A tyrosine at the end of a helix, with a glutamine on one side and a glycine on the other, marks our site on a helix-turn-helix protein from Curtobacterium. Nearby lies a patch of isoleucine and leucine side chains.

The target reads: MSASTGELAAVGIDVGAQKPAVARALVCIEARYRGRLTEPEIAAASGYSKRGLQEAFQRDLGIPPSAVVRLLRLHRARTMILANPYQPVGTAAAASGIPHFGRFSGYYRAQYGETPSDTAHAARARLPV

Our binder, a nanobody, starts as: QVQLQESGGGLVQAGGSLRLSCTTSGFTFRALATSWFRQAPGEEREFVGAIFWFNGRTDYADSVKGRFTISRDNAKNTFYLQMNSLKTEDTAVYYCARNMNIYNQREIGVWGQGTQVTVSS

Predicted starting complex, target first:
Amino acid sequence: MSASTGELAAVGIDVGAQKPAVARALVCIEARYRGRLTEPEIAAASGYSKRGLQEAFQRDLGIPPSAVVRLLRLHRARTMILANPYQPVGTAAAASGIPHFGRFSGYYRAQYGETPSDTAHAARARLPV
Amino acid sequence: QVQLQESGGGLVQAGGSLRLSCTTSGFTFRALATSWFRQAPGEEREFVGAIFWFNGRTDYADSVKGRFTISRDNAKNTFYLQMNSLKTEDTAVYYCARNMNIYNQREIGVWGQGTQVTVSS
Repeated sequence: MSASTGELAAVGIDVGAQKPAVARALVCIEARYRGRLTEPEIAAASGYSKRGLQEAFQRDLGIPPSAVVRLLRLHRARTMILANPYQPVGTAAAASGIPHFGRFSGYYRAQYGETPSDTAHAARARLPV
Repeated sequence: QVQLQESGGGLVQAGGSLRLSCTTSGFTFRALATSWFRQAPGEEREFVGAIFWFNGRTDYADSVKGRFTISRDNAKNTFYLQMNSLKTEDTAVYYCARNMNIYNQREIGVWGQGTQVTVSS
């Protein structure tokens, strides 16, 4: 099985290093994270029960499936902000499947060490006026 | 099975320097912040600093800013805490951790076993 070169690789997850069932769960997440995606759906795609999925992710990745979904959503939001730093950051969040904005800035800061607005501001500063 | 192991602790005189290492193993991904905490006897565990995987940014507690530096060597799966201008107040067990959210410690993370640093006058 070849490693994904897509969005999972961008958040530091090597799908090719995973056991087959975990790899299937990760592929499901990568394909569907921008929309509504429930843990039962992820478990079904992988062949795990819900509990089995959580146990496998904790054992093999050290984080739950919901954290992988969040990583991908935040990464997409960051990619969109960098590509168009003049758009409202909430637009990038919504397009990335982030369902509520009250926690977006905090989760983003936890992942990147800066707020989404900081990313946008720094990106604007690197562009010609 | 993800694991963290600290090393490099020991006895050092005030004003001296020490470099701690945190070696990670069993991780099949690298996307989490890696942070250092410390705990002196009778005290609560205290944040020291962190390094973020995605952009290499660092953040430090005010008590160590300018004296401590966090770095990483991704090829060796190792993170470092360089501690300079050490004070007796820096005496503690130092822990590395991989946390989902260093600003909300209720999220479950992975902790190392700790390494003792003792700073004598």

Every structure and outcome here is computed, and nothing is measured. Residues are numbered sequentially along each chain, not by an antibody scheme. Each round is compared with the working design, the best so far.

Problem: With leucine in place of the binder's Arg30, in CDR1, would predicted binding suffer?

Solution: No, it would hold steady. Arginine only grazes target Gly12, and leucine only grazes target Val11 and Gly12, so little seems at stake. Arg30 stays.

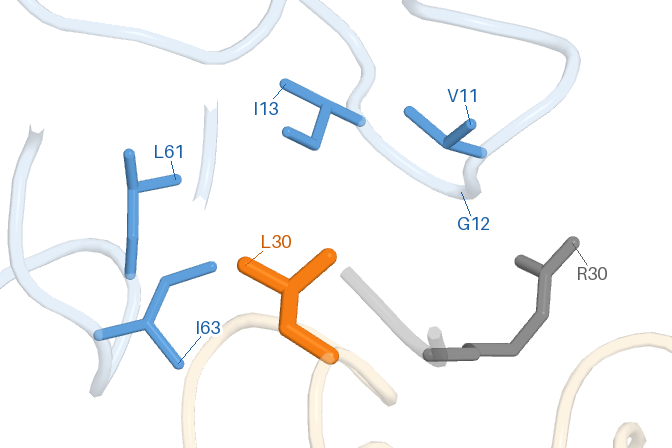
Leucine in place of Arg30 near target Val11 and Gly12, with the old side chain gray, the new one orange and target residues blue. Each close-up shows one of several predicted models, with close polar atoms joined by dashes; a bond that most other predictions lack is treated as absent in the text.

Problem: Is the variant with lysine in place of Phe29, in CDR1, a poorer binder?

Solution: Yes, it is predicted to be poorer. Phenylalanine rests against target Ile13 and Ile63, while the lysine variant cannot be placed reliably. A charge probably sits badly in this greasy patch, and the swap is dropped.

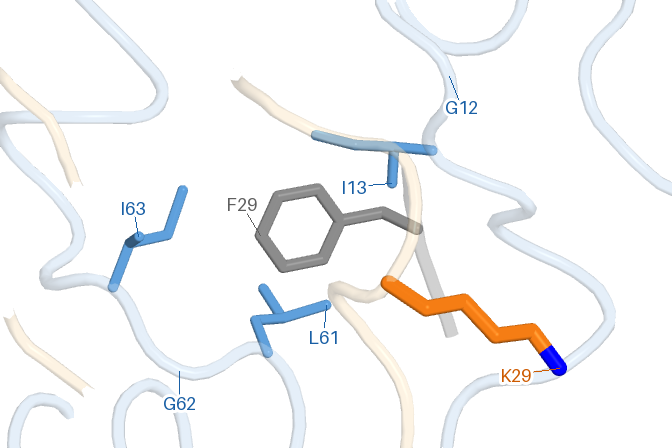
Lysine in place of Phe29, overlaid on the earlier pose, near target Ile13, Leu61 and Ile63.

Problem: Does proline in place of Ala33, in CDR1, make a stronger binder?

Solution: Yes, stronger in the prediction. Alanine has no consistent partner, whereas proline lies against target Gln111, and the backbone of binder Ala31 gains a hydrogen bond to that glutamine. The rigid ring may help set the loop, although CDR2 gives up some packing. Pro33 joins the working design.

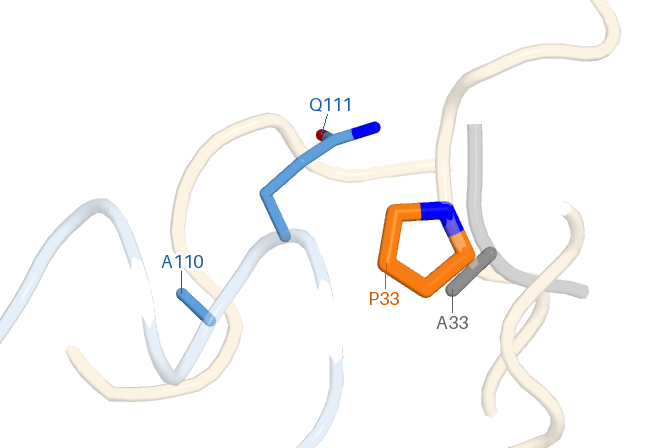
Proline in place of Ala33, beside target Ala110 and Gln111.

Problem: With valine in place of Ile108, in CDR3, would binding suffer?

Solution: No, it is expected to hold steady. Neither side chain keeps contact with the target. The salt bridge from binder Arg57 to target Glu114 disappears at no evident cost. Ile108 stays.

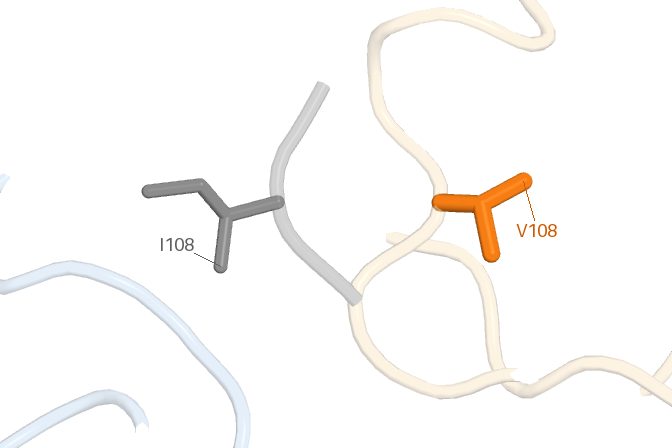
Valine in place of Ile108, with the old binder overlaid on the new pose and no target residue close enough to draw.

Problem: Is the variant with lysine in place of Arg57, in CDR2, and methionine in place of Ile108 a poorer binder?

Solution: No, it is modelled as equivalent. Lysine, also positive, preserves the hydrogen bond to the backbone of target Gly113 and the salt bridge to Glu114. Methionine newly reaches target Gln58 and Pro64, yet the pair brings no net gain, and neither is kept.

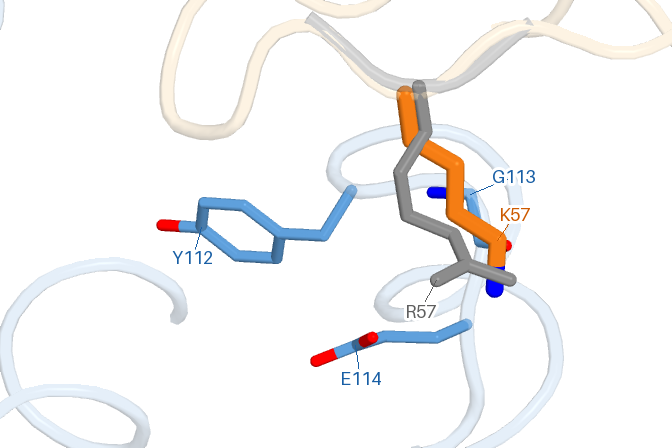
Lysine in place of Arg57, beside target Tyr112, Gly113 and Glu114.

Problem: Does glutamine in place of the nanobody's Pro33 make a stronger binder?

Solution: No, the prediction is equivalent. Glutamine still leans on target Gln111 and adds hydrogen bonds to it and to the backbone of target Ala110, but binder Ala31 loses its own bond to Gln111. This looks like an even trade, and Pro33 remains.

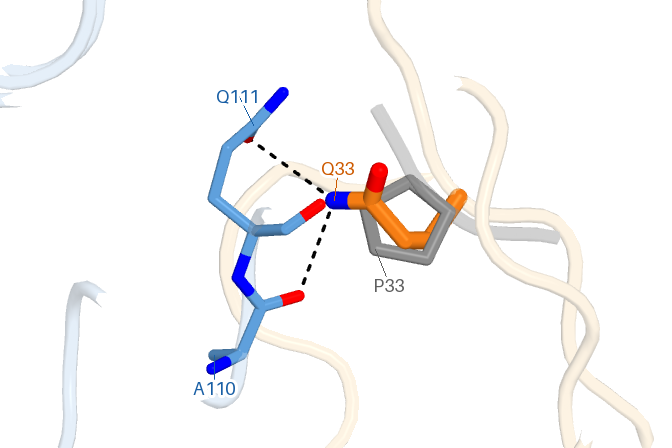
Glutamine in place of Pro33, beside target Ala110 and Gln111.

Problem: With asparagine in place of the binder's Val110, in CDR3, would binding suffer?

Solution: No, computed binding holds steady. Both side chains touch target Gly62, and asparagine adds a hydrogen bond to its backbone. That bond may merely replace one with water. Val110 stays.

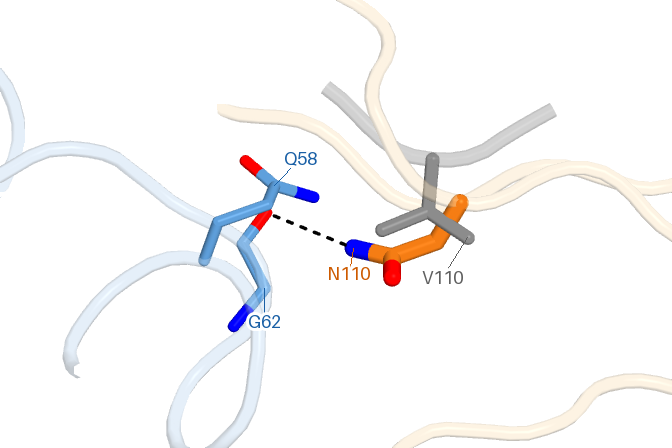
Asparagine in place of Val110, near target Gln58 and Gly62.

Problem: Is the nanobody with valine in place of Phe29 a poorer binder?

Solution: No, it is predicted to be better. Phenylalanine touches target Val11, Ile13, Ile63 and Leu71, while valine settles among Ile13, Leu61 and Ile63, and binder Arg30 now meets target Gly12. Together with the lysine round, this suggests a patch that prefers something nonpolar and compact. Val29 is carried forward.

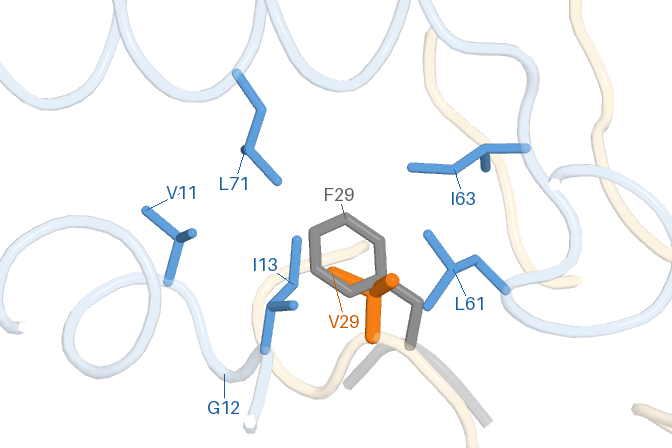
Valine in place of Phe29, among target Val11, Ile13, Leu61, Ile63 and Leu71.

Problem: Do threonine in place of Phe54, in CDR2, and alanine in place of Ile102, in CDR3, make a stronger binder?

Solution: Yes, stronger as modelled. Threonine keeps phenylalanine's contact with target Tyr112 and adds Arg78. Where isoleucine only brushes target Ala110, alanine forms a hydrogen bond with it, backbone to backbone. Smaller side chains may let these loops sit closer, though binder Pro33 eases off target Gln111. Both swaps are kept, and we cannot divide the credit.

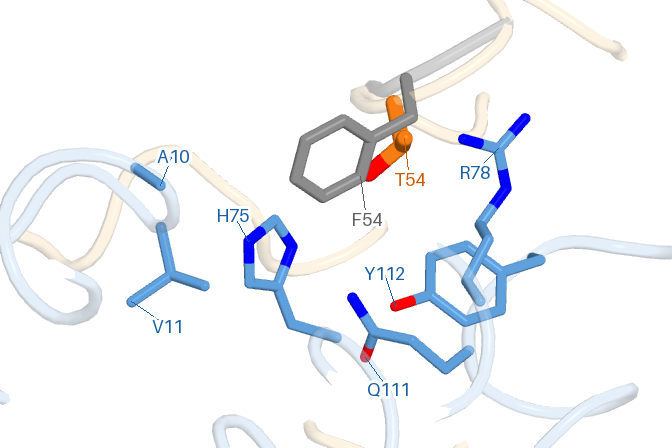
Threonine in place of Phe54, near target Val11, Arg78, Gln111 and Tyr112.

Problem: With glutamate in place of Leu32, in CDR1, and methionine in place of Asn55, in CDR2, would binding suffer?

Solution: Yes, predicted binding suffers greatly. Leucine lies against target Ile63, and asparagine hydrogen bonds to the backbone of target Tyr112. The variant has no trustworthy structure to inspect, but a charge beside isoleucine, the loss of a polar side chain, or both could be responsible. Neither swap is kept.

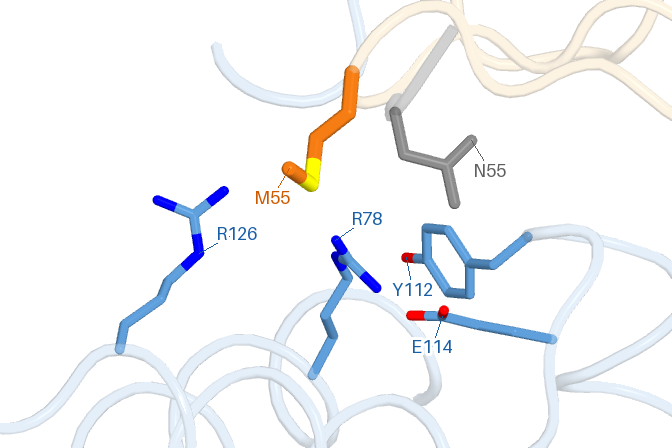
Methionine in place of Asn55, with target Arg78, Tyr112, Glu114 and Arg126.

Problem: Is the nanobody with lysine in place of Arg30 a poorer binder?

Solution: No, it is computed to be equivalent. Contact with target Gly12 loosens, while binder Ala31 picks up target Leu71. As with leucine, the side chain here seems to matter little. Arg30 remains.

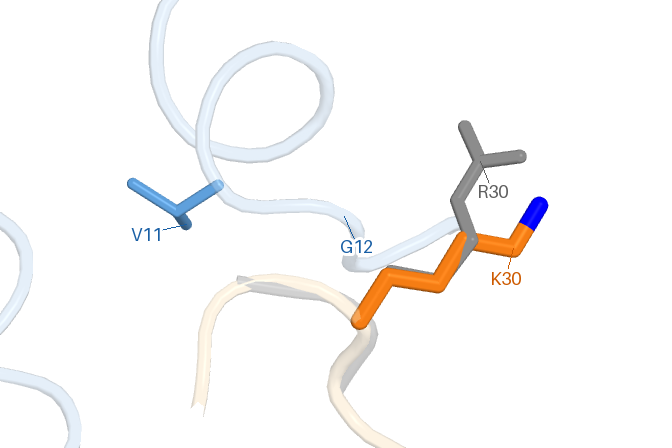
Lysine in place of Arg30, near target Val11 and Gly12.

Problem: Do leucine in place of Phe52, in CDR2, and threonine in place of Val110, in CDR3, make a stronger binder?

Solution: No, far weaker by prediction. The phenyl ring spans target Gln111, Tyr112 and Gly113, but leucine reaches only Tyr112. Threonine scarcely meets valine's partner, target Gly62, and binder Phe27 and Thr54 also lose contacts. Since binder position 110 tolerates asparagine, the missing ring is the likelier cause, though it is not tested alone. Both swaps are dropped.

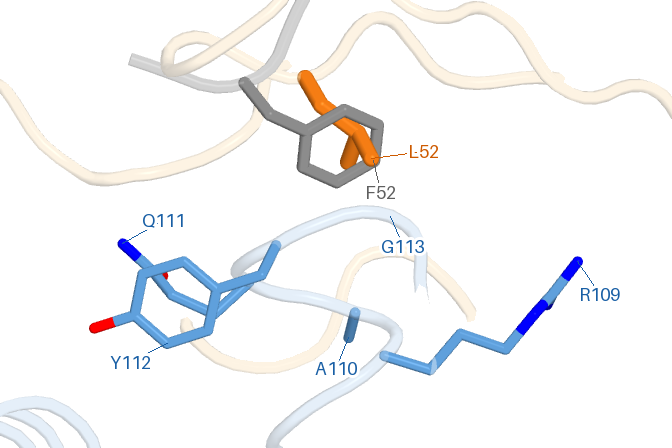
Leucine in place of Phe52, beside target Arg109 through Gly113.

Problem: With glutamine in place of Pro33, in CDR1, and leucine in place of Tyr103, in CDR3, would binding suffer?

Solution: Yes, it is expected to suffer badly. Tyrosine covers target Arg109 and Ala110, whereas leucine finds no lasting contact, and binder Phe27 and Thr54 again lose partners. Glutamine hydrogen bonds to target Gln111 and is neutral alone in an earlier design, so suspicion falls on losing the tyrosine. The working design stands.

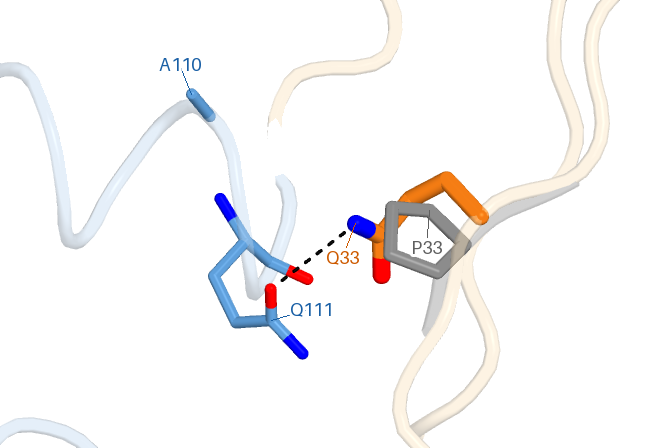
Glutamine in place of Pro33, with target Ala110 and Gln111.

Problem: Is the nanobody with leucine in place of both Pro33 and Phe52 a poorer binder?

Solution: Yes, far poorer in the prediction, and no dependable pose emerges. Proline by now only skims target Ala110 and Gln111, while phenylalanine covers target Gln111 through Gly113. The lost ring is again suspect, but leucine at 33 may do its own harm. Neither is kept.

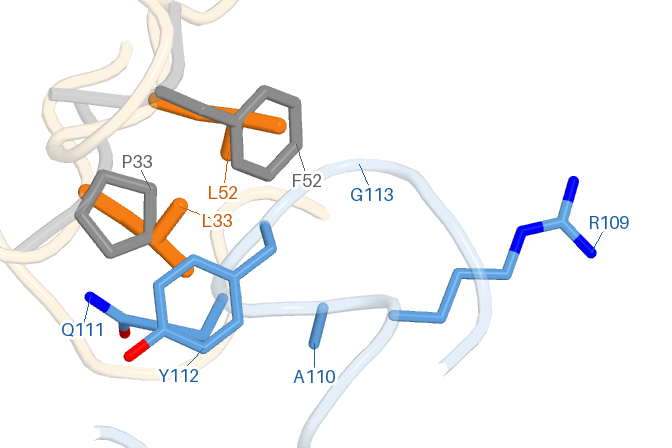
Leucines in place of Pro33 and Phe52, with target Arg109 through Gly113.

Problem: Does isoleucine in place of Met100, in CDR3, make a stronger binder?

Solution: Yes, it is predicted to be stronger. Both side chains sit on target Ala67, Arg70 and Leu71, so these contacts do not explain the gain. Elsewhere, binder Arg30 gains a hydrogen bond to the backbone of target Ala10, and binder Val29 slips off target Ile63. Ile100 enters the working design.

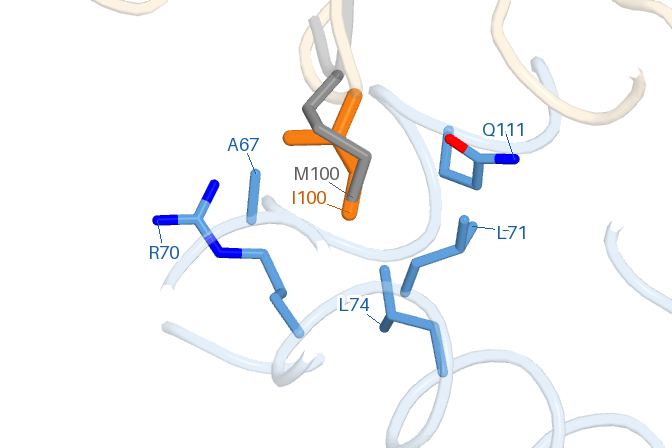
Isoleucine in place of Met100, near target Ala67, Arg70 and Leu71.

Problem: With glycine in place of Asn99 and tyrosine in place of Ile100, both in CDR3, would binding suffer?

Solution: No, modelled binding actually improves. Tyrosine keeps target Ala67 and Arg70 and trades Leu71 for Ile63 and Pro64. Binder Val29 regains target Ile63, though binder Arg30 loses hydrogen bonds. Glycine, like asparagine, hardly reaches the target, but may give the ring room. Both swaps are kept, with their separate shares unknown.

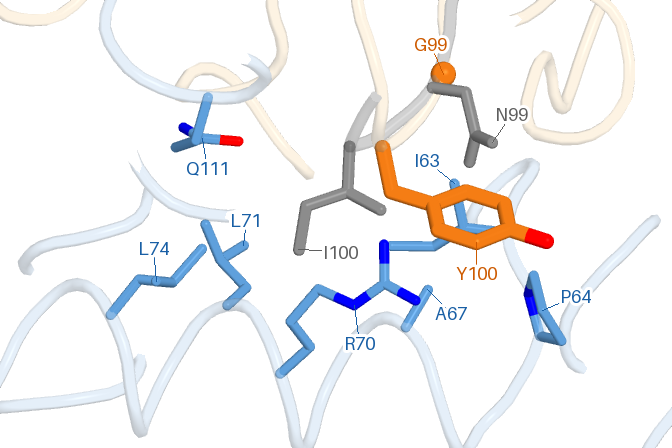
Glycine in place of Asn99 and tyrosine in place of Ile100, near target Ile63, Pro64, Ala67 and Arg70.

The best design overall carries Val29, Pro33, Thr54, Gly99, Tyr100 and Ala102. Its interface is modelled with confidence, and it is predicted to bind far better than the start.

Its sequence is: QVQLQESGGGLVQAGGSLRLSCTTSGFTVRALPTSWFRQAPGEEREFVGAIFWTNGRTDYADSVKGRFTISRDNAKNTFYLQMNSLKTEDTAVYYCARGYNAYNQREIGVWGQGTQVTVSS

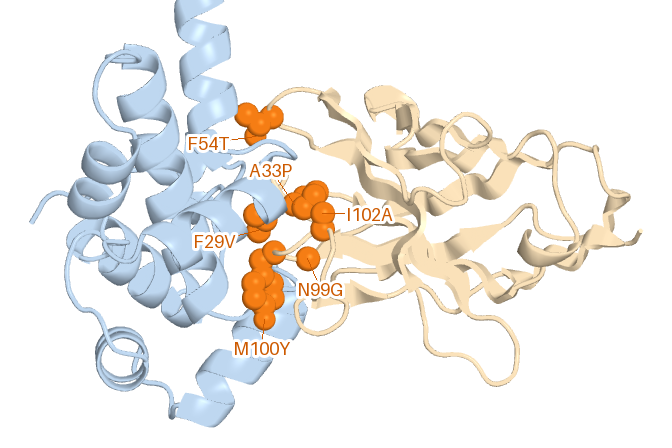
The final complex, with the target pale blue, the binder pale orange and the side chains that differ from the start as orange spheres.

What, then, does this target want? Against target Ile13, Leu61 and Ile63, the predictions favor a compact nonpolar side chain at binder position 29, with Leu32 alongside. Over target Pro64, Ala67 and Arg70, they favor tyrosine at binder position 100, paired with glycine at 99. Along target Arg109 through Glu114, they favor a binder with aromatic rings at 52 and 103, proline or glutamine at 33, small residues at 54 and 102, and side chains at 55 and 57 that hydrogen bond to the target's backbone.

Binder positions 30, 108 and 110 tolerate some variety, and extra contacts there need not help. The predictions argue against lysine at 29 and, on the less certain evidence of paired swaps, against replacing the rings at 52 or 103 with leucine, or combining a charge at 32 with the loss of Asn55.